# Designing a minibinder for a bacterial VRR-NUC domain-containing protein

The target is a bacterial VRR-NUC domain-containing protein, with this sequence: MKPQGKKQKGSKAERQFAQLLVDTGLDQYAKRMPLSGAVKGLDTDIMTKLPLAIEVKAQETWKPLEYYKQADMANPNRGRLTTIVAMTKNREPFYIFLTADDFLTILDYAVQGGWPDG

The starting minibinder: SKEEILKEKIEKLKKKLREILENNDDPDKIFKEMGKEVQSVMTELKSAGISESEIAREERKVLKELEKEFPENSTVIEVLIQALP

Co-folded model of the target and the binder:
Amino acid sequence: MKPQGKKQKGSKAERQFAQLLVDTGLDQYAKRMPLSGAVKGLDTDIMTKLPLAIEVKAQETWKPLEYYKQADMANPNRGRLTTIVAMTKNREPFYIFLTADDFLTILDYAVQGGWPDG
Amino acid sequence: SKEEILKEKIEKLKKKLREILENNDDPDKIFKEMGKEVQSVMTELKSAGISESEIAREERKVLKELEKEFPENSTVIEVLIQALP
């Protein structure tokens, strides 16, 4: 019986992913999104200044397309925020699932911004 | 006029948001209180017949200004900007 473990595992995974954003220096104030409904229409899992609508999934069986579609439906601003899914299981690192078009858009910005320098 | 009502309410909103930022260190509290004020003003001005897009544009300007003034709160403020229509 694992229903409780999955619920707590999800909350823990959200904190862990936010901590990655902090530790890498990408957003030193990233955290789990506060209580659902504090701001209407913002149901993403991570509070971050990065232009990402982040869904975090800690599941032993991965359904990345299903997760992505849910995350994208929750994205309040598809013109400004890129939808990503951060997936982990069992001691695995986080893996990122997003569309190839969005990945290439991000990569283009990194190249234009002087990728080798930072 | 609608233009005068918008200007007055946006200026009051800016002052209220600055007070929240000046008087609080807890990002969760700041997020909740600022979010409540931004949404309340949006609702009020829509009821007065002002377009949602015009209200959001003015609220975005205020939030961007405050983000420059309070860079330590940039994540909370940017998330509030992200939630605007």

All structures and outcomes here were predicted by computation, and none was measured.

## Helices 3 and 4 and the target's Lys49 and Arg80

The first variant was Glu78Arg, in the binder's helix 4, where the glutamate rested against the target's Lys49. Put simply, the edit was predicted to weaken binding. No reliable bound structure emerged. Placing a positive charge beside a lysine may have caused repulsion, and the starting design remained the parent sequence, the best so far.

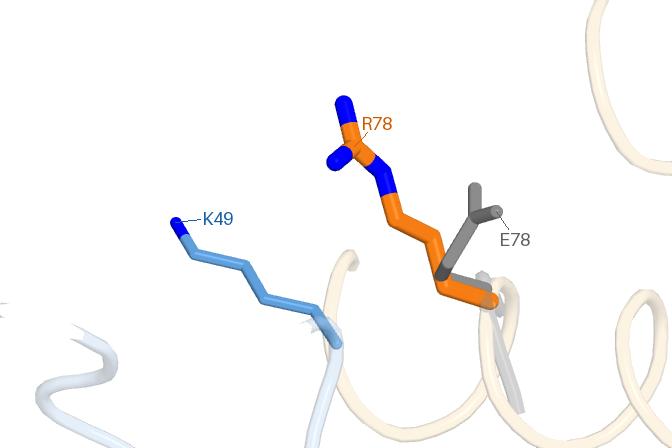
Glu78Arg beside the target's Lys49, with the old side chain in gray, the new one in orange and target residues in blue. In every panel, a dashed line is a polar contact in that particular model; the discussion ignores those that don't recur across predictions.

Arg60Asp changed a helix 3 residue that lay near another positive charge, the target's Arg80. Predicted binding after this edit was about the same, and it was not kept. The aspartate only grazed Arg80, perhaps too short to make use of its opposite charge.

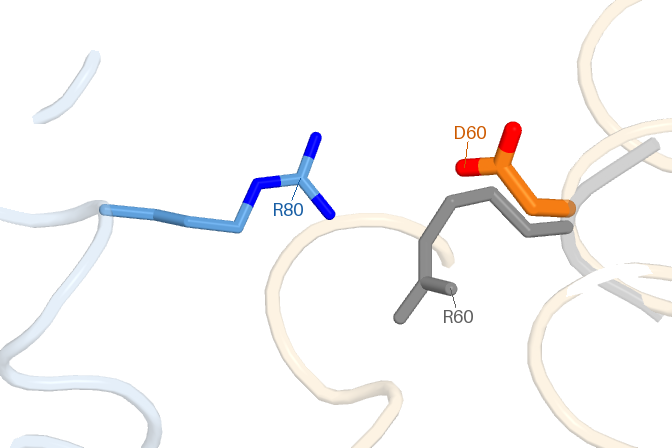
Arg60Asp with the target's Arg80.

Next came Gln39Leu + Glu78Asp + Val79Tyr. Gln39, in helix 2, brushed the target's Lys40, Glu78 met Lys49, and Val79 sat against Leu42, Met47 and Thr48. This combination was expected to bind more loosely and was dropped. The complex could not be modelled with confidence. Tyrosine may have crowded the valine's site, but any of the edits could have contributed.

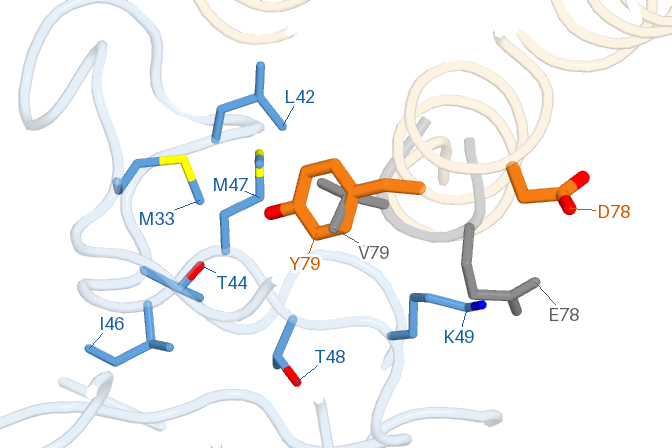
Val79Tyr and Glu78Asp near the target's Leu42, Met47, Thr48 and Lys49.

Val79Thr on its own changed that same helix 4 contact with the target's Leu42, Met47 and Thr48. In the prediction, it made the binder stick more tightly, and it entered the parent sequence. Threonine kept Leu42 and Met47, reached Met33 and hydrogen-bonded to the backbone of Thr48. It has nearly valine's shape, so it probably preserved the fit while offering a hydroxyl to a polar partner.

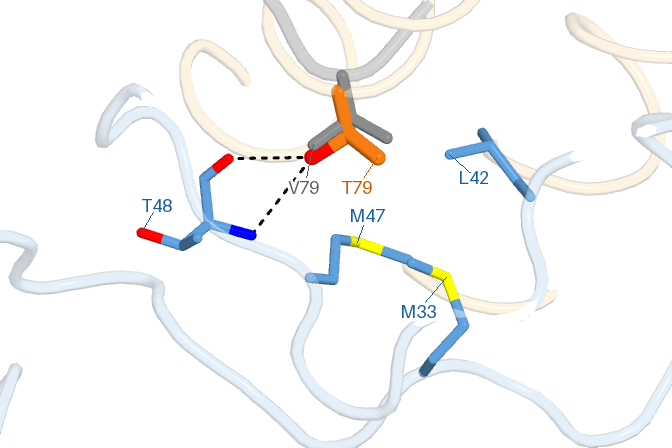
Val79Thr among the target's Met33, Leu42, Met47 and Thr48.

Ser74Arg replaced a helix 4 serine that only skimmed the target's Tyr29 and Lys49. Binding was predicted to be weaker, so the serine stayed. No dependable binding arrangement was found, leaving the cause uncertain, though a long, positive side chain may have fitted poorly beside Lys49.

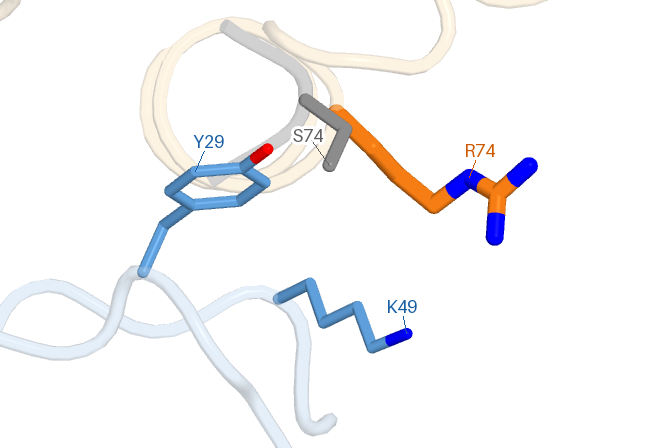
Ser74Arg near the target's Tyr29 and Lys49.

## Helix 2 and the two ends of helix 4

Phe31Val altered a helix 2 residue whose ring lay against the target's Met33, Pro34, Val39, Leu42 and Met47. This variant was modelled as the tighter binder and became the parent sequence. Valine retained only Pro34 and Met47, but the binder's Lys32 now reached Pro34 and its Ala83 reached Gly41. Removing the ring may have let both helices settle against the target: a large side chain can touch a lot and still hold its neighbors away.

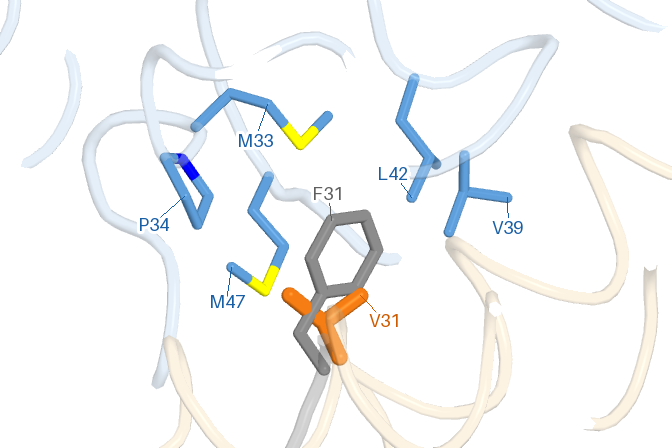
Phe31Val with the target's Met33, Pro34, Val39, Leu42 and Met47.

Gln82Met came near the end of helix 4, where the glutamine hydrogen-bonded to the target's backbone at Thr48 and Leu50 and touched Leu81. The edit loosened the predicted grip and was discarded. Methionine lay against Lys49, Leu50 and Leu81, while the binder's Ala83 lost Gly41. The flexible chain apparently did not pack well enough to repay the lost hydrogen bonds.

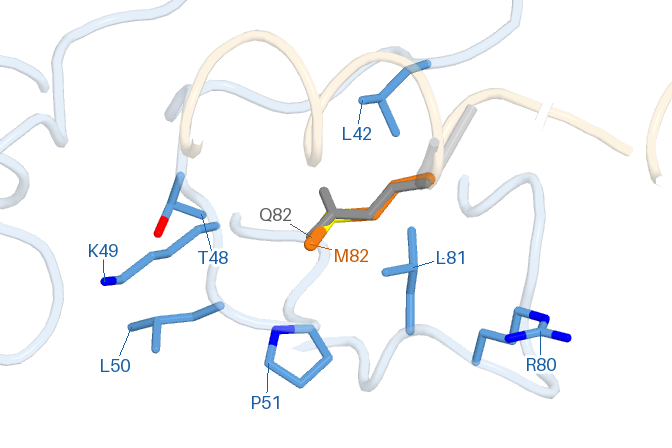
Gln82Met near the target's Thr48, Lys49, Leu50 and Leu81.

One position along, Ala83Ile enlarged a residue that touched the target's Gly41 and Leu42. Computed binding was stronger, and the edit was carried forward. Isoleucine held those contacts and added Pro76, probably filling nonpolar space that alanine had left empty. The binder's Lys32 also gained Ser36 and a hydrogen bond to the Leu35 backbone, and its Lys36 met Ala38, although Thr79 lost its bond to Thr48 in this model.

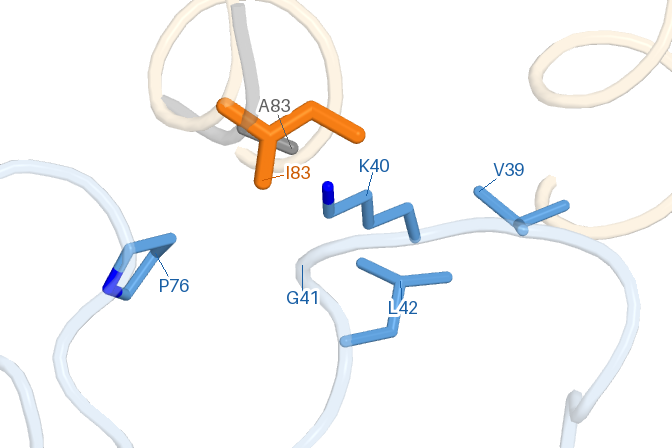
Ala83Ile with the target's Gly41, Leu42 and Pro76.

Lys29Val changed a helix 2 residue with no consistent target contact. The variant was expected to bind much like the parent sequence and was not adopted. Valine made no lasting contact either, which likely explained the indifference.

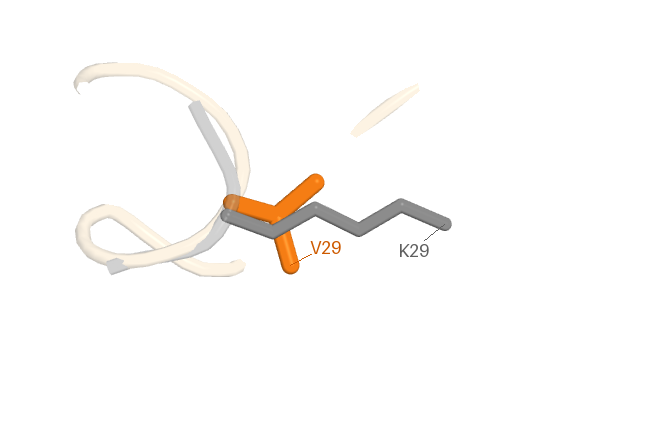
Lys29Val, with no target residue near enough to be drawn.

Ser74Leu + Thr75Tyr + Val76Leu rebuilt the early part of helix 4. Ser74 brushed the target's Tyr29 and Lys49, and Val76 touched Met47. Thr75 hydrogen-bonded to Asp27 and nestled against Tyr29, Met47 and Thr48. Together, the edits were predicted to make the binder stick far less tightly, and all were dropped. No trustworthy complex was obtained. The added bulk may have crowded a close fit, though no single edit could be blamed.

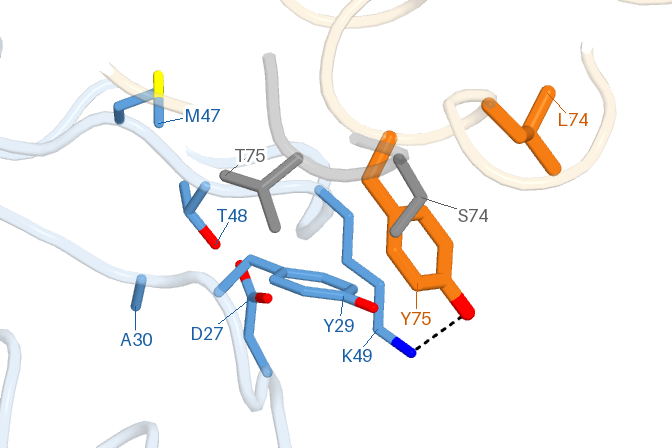
Thr75Tyr and Ser74Leu near the target's Asp27, Tyr29, Met47, Thr48 and Lys49.

## The binder's C-terminal end and the target's Pro34 loop

In Lys32Leu + Gln82Phe + Leu84Thr, the outgoing Lys32 touched the target's Pro34 and Ser36 and hydrogen-bonded to the Leu35 backbone. Gln82 touched Leu81 and bonded to the backbone from Thr48 to Leu50, while the backbones of both Gln82 and Leu84 bonded to Asn77. Predicted binding was stronger, and all three edits joined the parent sequence.

Leu32 kept only Pro34, and Thr84 hardly reached Asn77. Phe82 kept its backbone bond and spread across Lys49, Leu50, Pro51, Arg80 and Leu81. A broad, rigid ring may have compensated for glutamine's hydrogen bonds where methionine had not, but the gain belonged to the edits as a group.

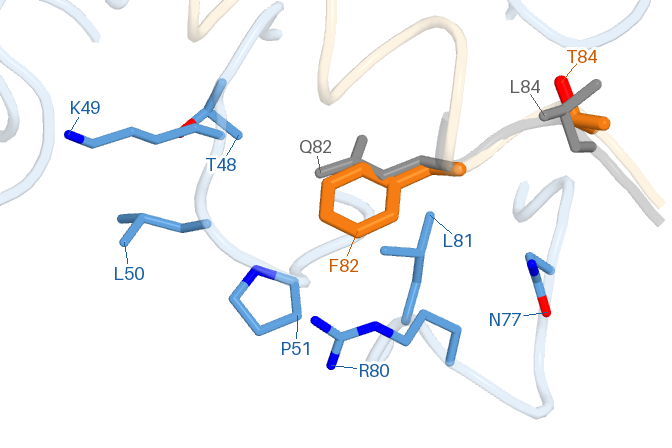
Gln82Phe and Leu84Thr near the target's Lys49, Leu50, Pro51, Asn77, Arg80 and Leu81.

Leu32Glu + Phe82Gln + Ile83Thr made three nonpolar positions polar. Leu32 had rested on the target's Pro34, Phe82 on the patch around Pro51 and Leu81, and Ile83 on Gly41, Leu42 and Pro76. This variant was modelled as binding far more loosely and was set aside. Glu32 merely skimmed Ser36 and Val39, Gln82 recovered bonds to the Thr48 and Leu50 backbone, and Thr83 kept only Gly41. The binder's Val31 gained Leu42 and its Thr84 backbone bonded to Asn77, but these gains seemingly could not replace the lost nonpolar packing.

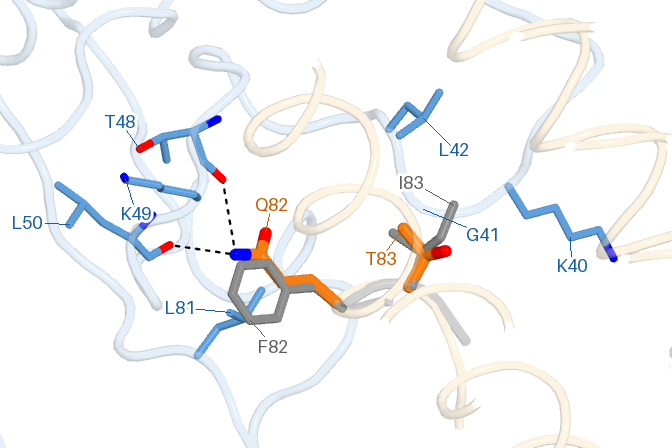
Phe82Gln and Ile83Thr near the target's Gly41, Leu42, Thr48, Leu50 and Leu81.

## The start of helix 2 and the end of helix 4

Asp28Met replaced a helix 2 aspartate that formed a salt bridge with the target's Lys31 and touched Pro34. The edit was predicted to loosen the binder's hold and was not kept. Methionine still reached Pro34, but an uncharged side chain cannot form the salt bridge, which was the likely cost.

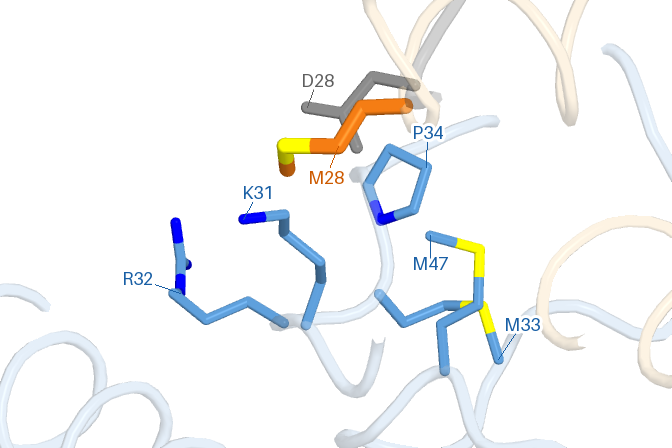
Asp28Met near the target's Lys31 and Pro34.

Lys36Arg + Phe82Tyr + Ile83Glu involved the binder's Lys36, which lay on the target's Ala38, along with Phe82 on the Pro51 patch and Ile83 on Gly41, Leu42 and Pro76. Expected binding was much weaker, so the parent sequence stood. Arg36 only grazed Ala38 and Val39, Tyr82 lost Lys49 and Leu50, and Glu83 lost Leu42. The binder's Leu32 gained Ser36, but its Gln39 let go of Val39 and Lys40. A charge in isoleucine's nonpolar site was one plausible cause among several.

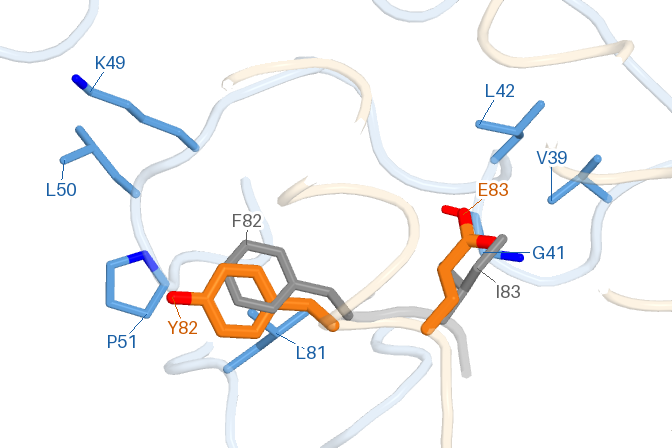
Phe82Tyr and Ile83Glu near the target's Gly41, Leu42, Lys49, Leu50, Pro51 and Leu81.

Asp28Ser + Lys36Glu + Phe82Leu changed the residues facing the target's Lys31 and Pro34, its Ala38, and its Pro51 patch, respectively. The computed complex was far weaker, and the edits were dropped. Ser28 kept Pro34 without the salt bridge, Glu36 still touched Ala38, and Leu82 held only Leu81 and the backbone bond to Asn77. The binder's Leu32 gained Ser36, while its Thr79 lost Met33. Giving up both the charge pair and the ring's coverage probably hurt, in unknown shares.

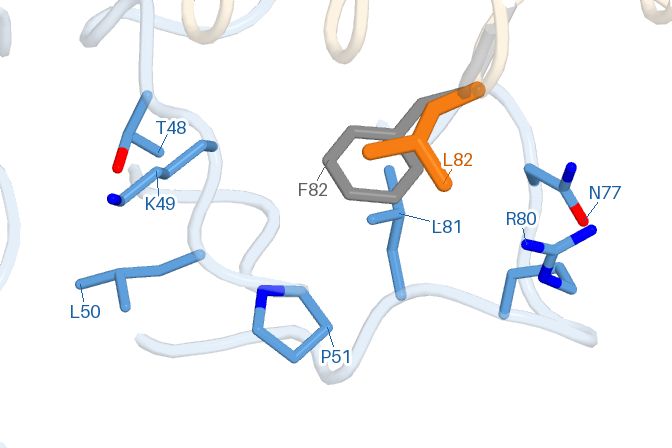
Phe82Leu near the target's Lys49, Leu50, Pro51, Asn77, Arg80 and Leu81.

Pro27Gln came at the start of helix 2, where the proline leaned on the target's Lys31. The binder was predicted to stick about as well as before, and proline was retained. Glutamine kept Lys31 and added a hydrogen bond to the Tyr29 backbone. The contacts did not explain why that brought no gain.

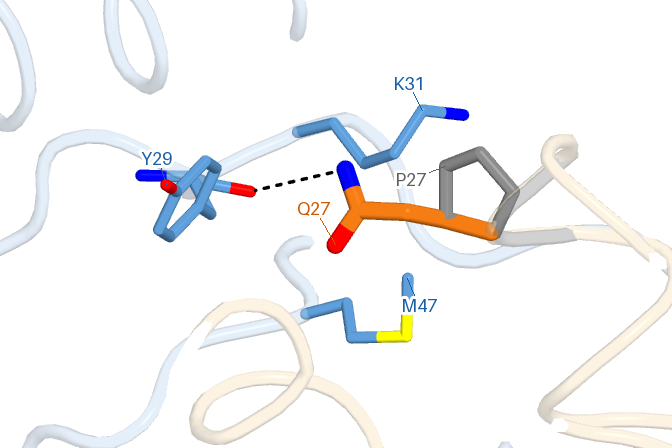
Pro27Gln near the target's Tyr29 and Lys31.

Asp28Ile again replaced the binder's partner for the target's Lys31 and Pro34. Modelled binding was much weaker, and the aspartate stayed. Isoleucine touched Pro34 and Leu35 but made no salt bridge. The binder's Leu32 moved from Pro34 to Leu35, its Val31 lost Pro34, and its Lys36 lost Ala38. The branched side chain seems to have disturbed helix 2's seating as well, perhaps explaining a larger penalty than methionine's.

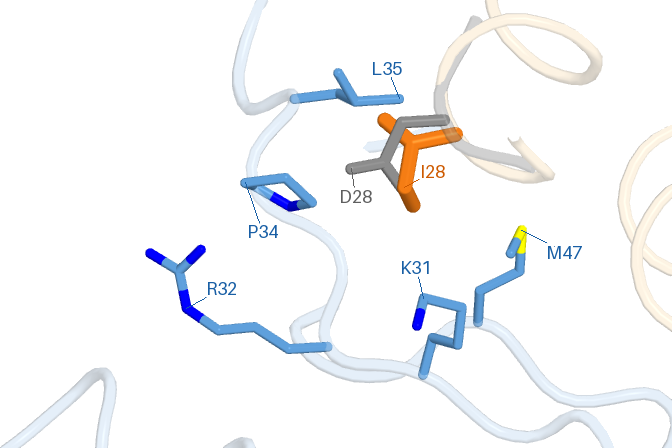
Asp28Ile near the target's Lys31, Pro34 and Leu35.

## The middle of helix 4

Thr79Tyr replaced the threonine that, in this parent sequence, touched the target's Met33 and Met47 and hydrogen-bonded to the Thr48 backbone. This variant was predicted to bind far more loosely and was discarded. Tyrosine touched Met33, Leu42 and Met47 and bonded to Thr44 and the Gly41 backbone, but the Thr48 bond vanished and the binder's Ile83 lost Leu42. Despite its new contacts, the ring was probably too large for the site, consistent with the earlier combination containing Val79Tyr.

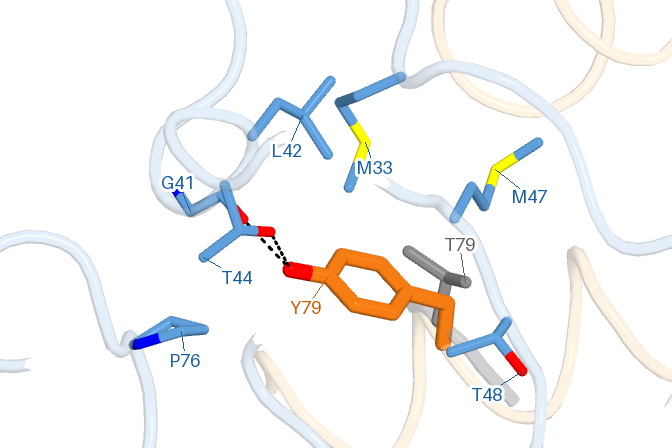
Thr79Tyr among the target's Met33, Gly41, Leu42, Thr44, Met47 and Thr48.

## The interface as a whole

The best design carried Phe31Val + Lys32Leu + Val79Thr + Gln82Phe + Ala83Ile + Leu84Thr. It had a confidently modelled interface and was predicted to bind far more tightly than the starting design.

Its sequence: SKEEILKEKIEKLKKKLREILENNDDPDKIVLEMGKEVQSVMTELKSAGISESEIAREERKVLKELEKEFPENSTVIETLIFITP

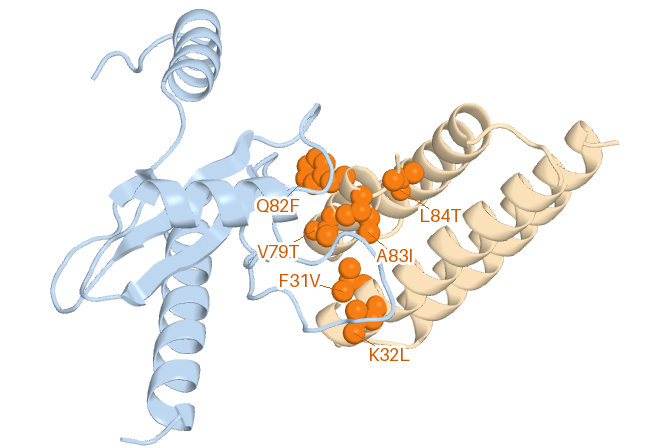
The final complex, with the target in pale blue, the binder in pale orange and side chains that differ from the start as orange spheres.

The predictions favored a binder that laid helices 2 and 4 against the target's loops. On helix 2, they favored an acidic Asp28 paired with the target's Lys31, and a compact, nonpolar Val31 against Pro34 and Met47. The binder's Leu32, Lys36 and Gln39 added contacts from Pro34 to Lys40, though none was tested alone.

On helix 4, the preferred pattern was Thr75 bonded to the target's Asp27, Val76 on Met47, Glu78 beside Lys49, and a small, hydroxyl-bearing Thr79 at the Thr48 backbone. Larger nonpolar groups suited the helix's end: Ile83 against Gly41, Leu42 and Pro76, and probably Phe82 across the Pro51 patch, although its support came only from combined edits.

The substitutions tried at binder positions 27, 29 and 60 mattered little. The predictions argued against removing the charge at 28, putting arginine at 74 or 78, using an aromatic ring at 31 or 79, and placing methionine at 82. More tentatively, they disfavored extra bulk across 74 to 76 and polar side chains at 82 and 83.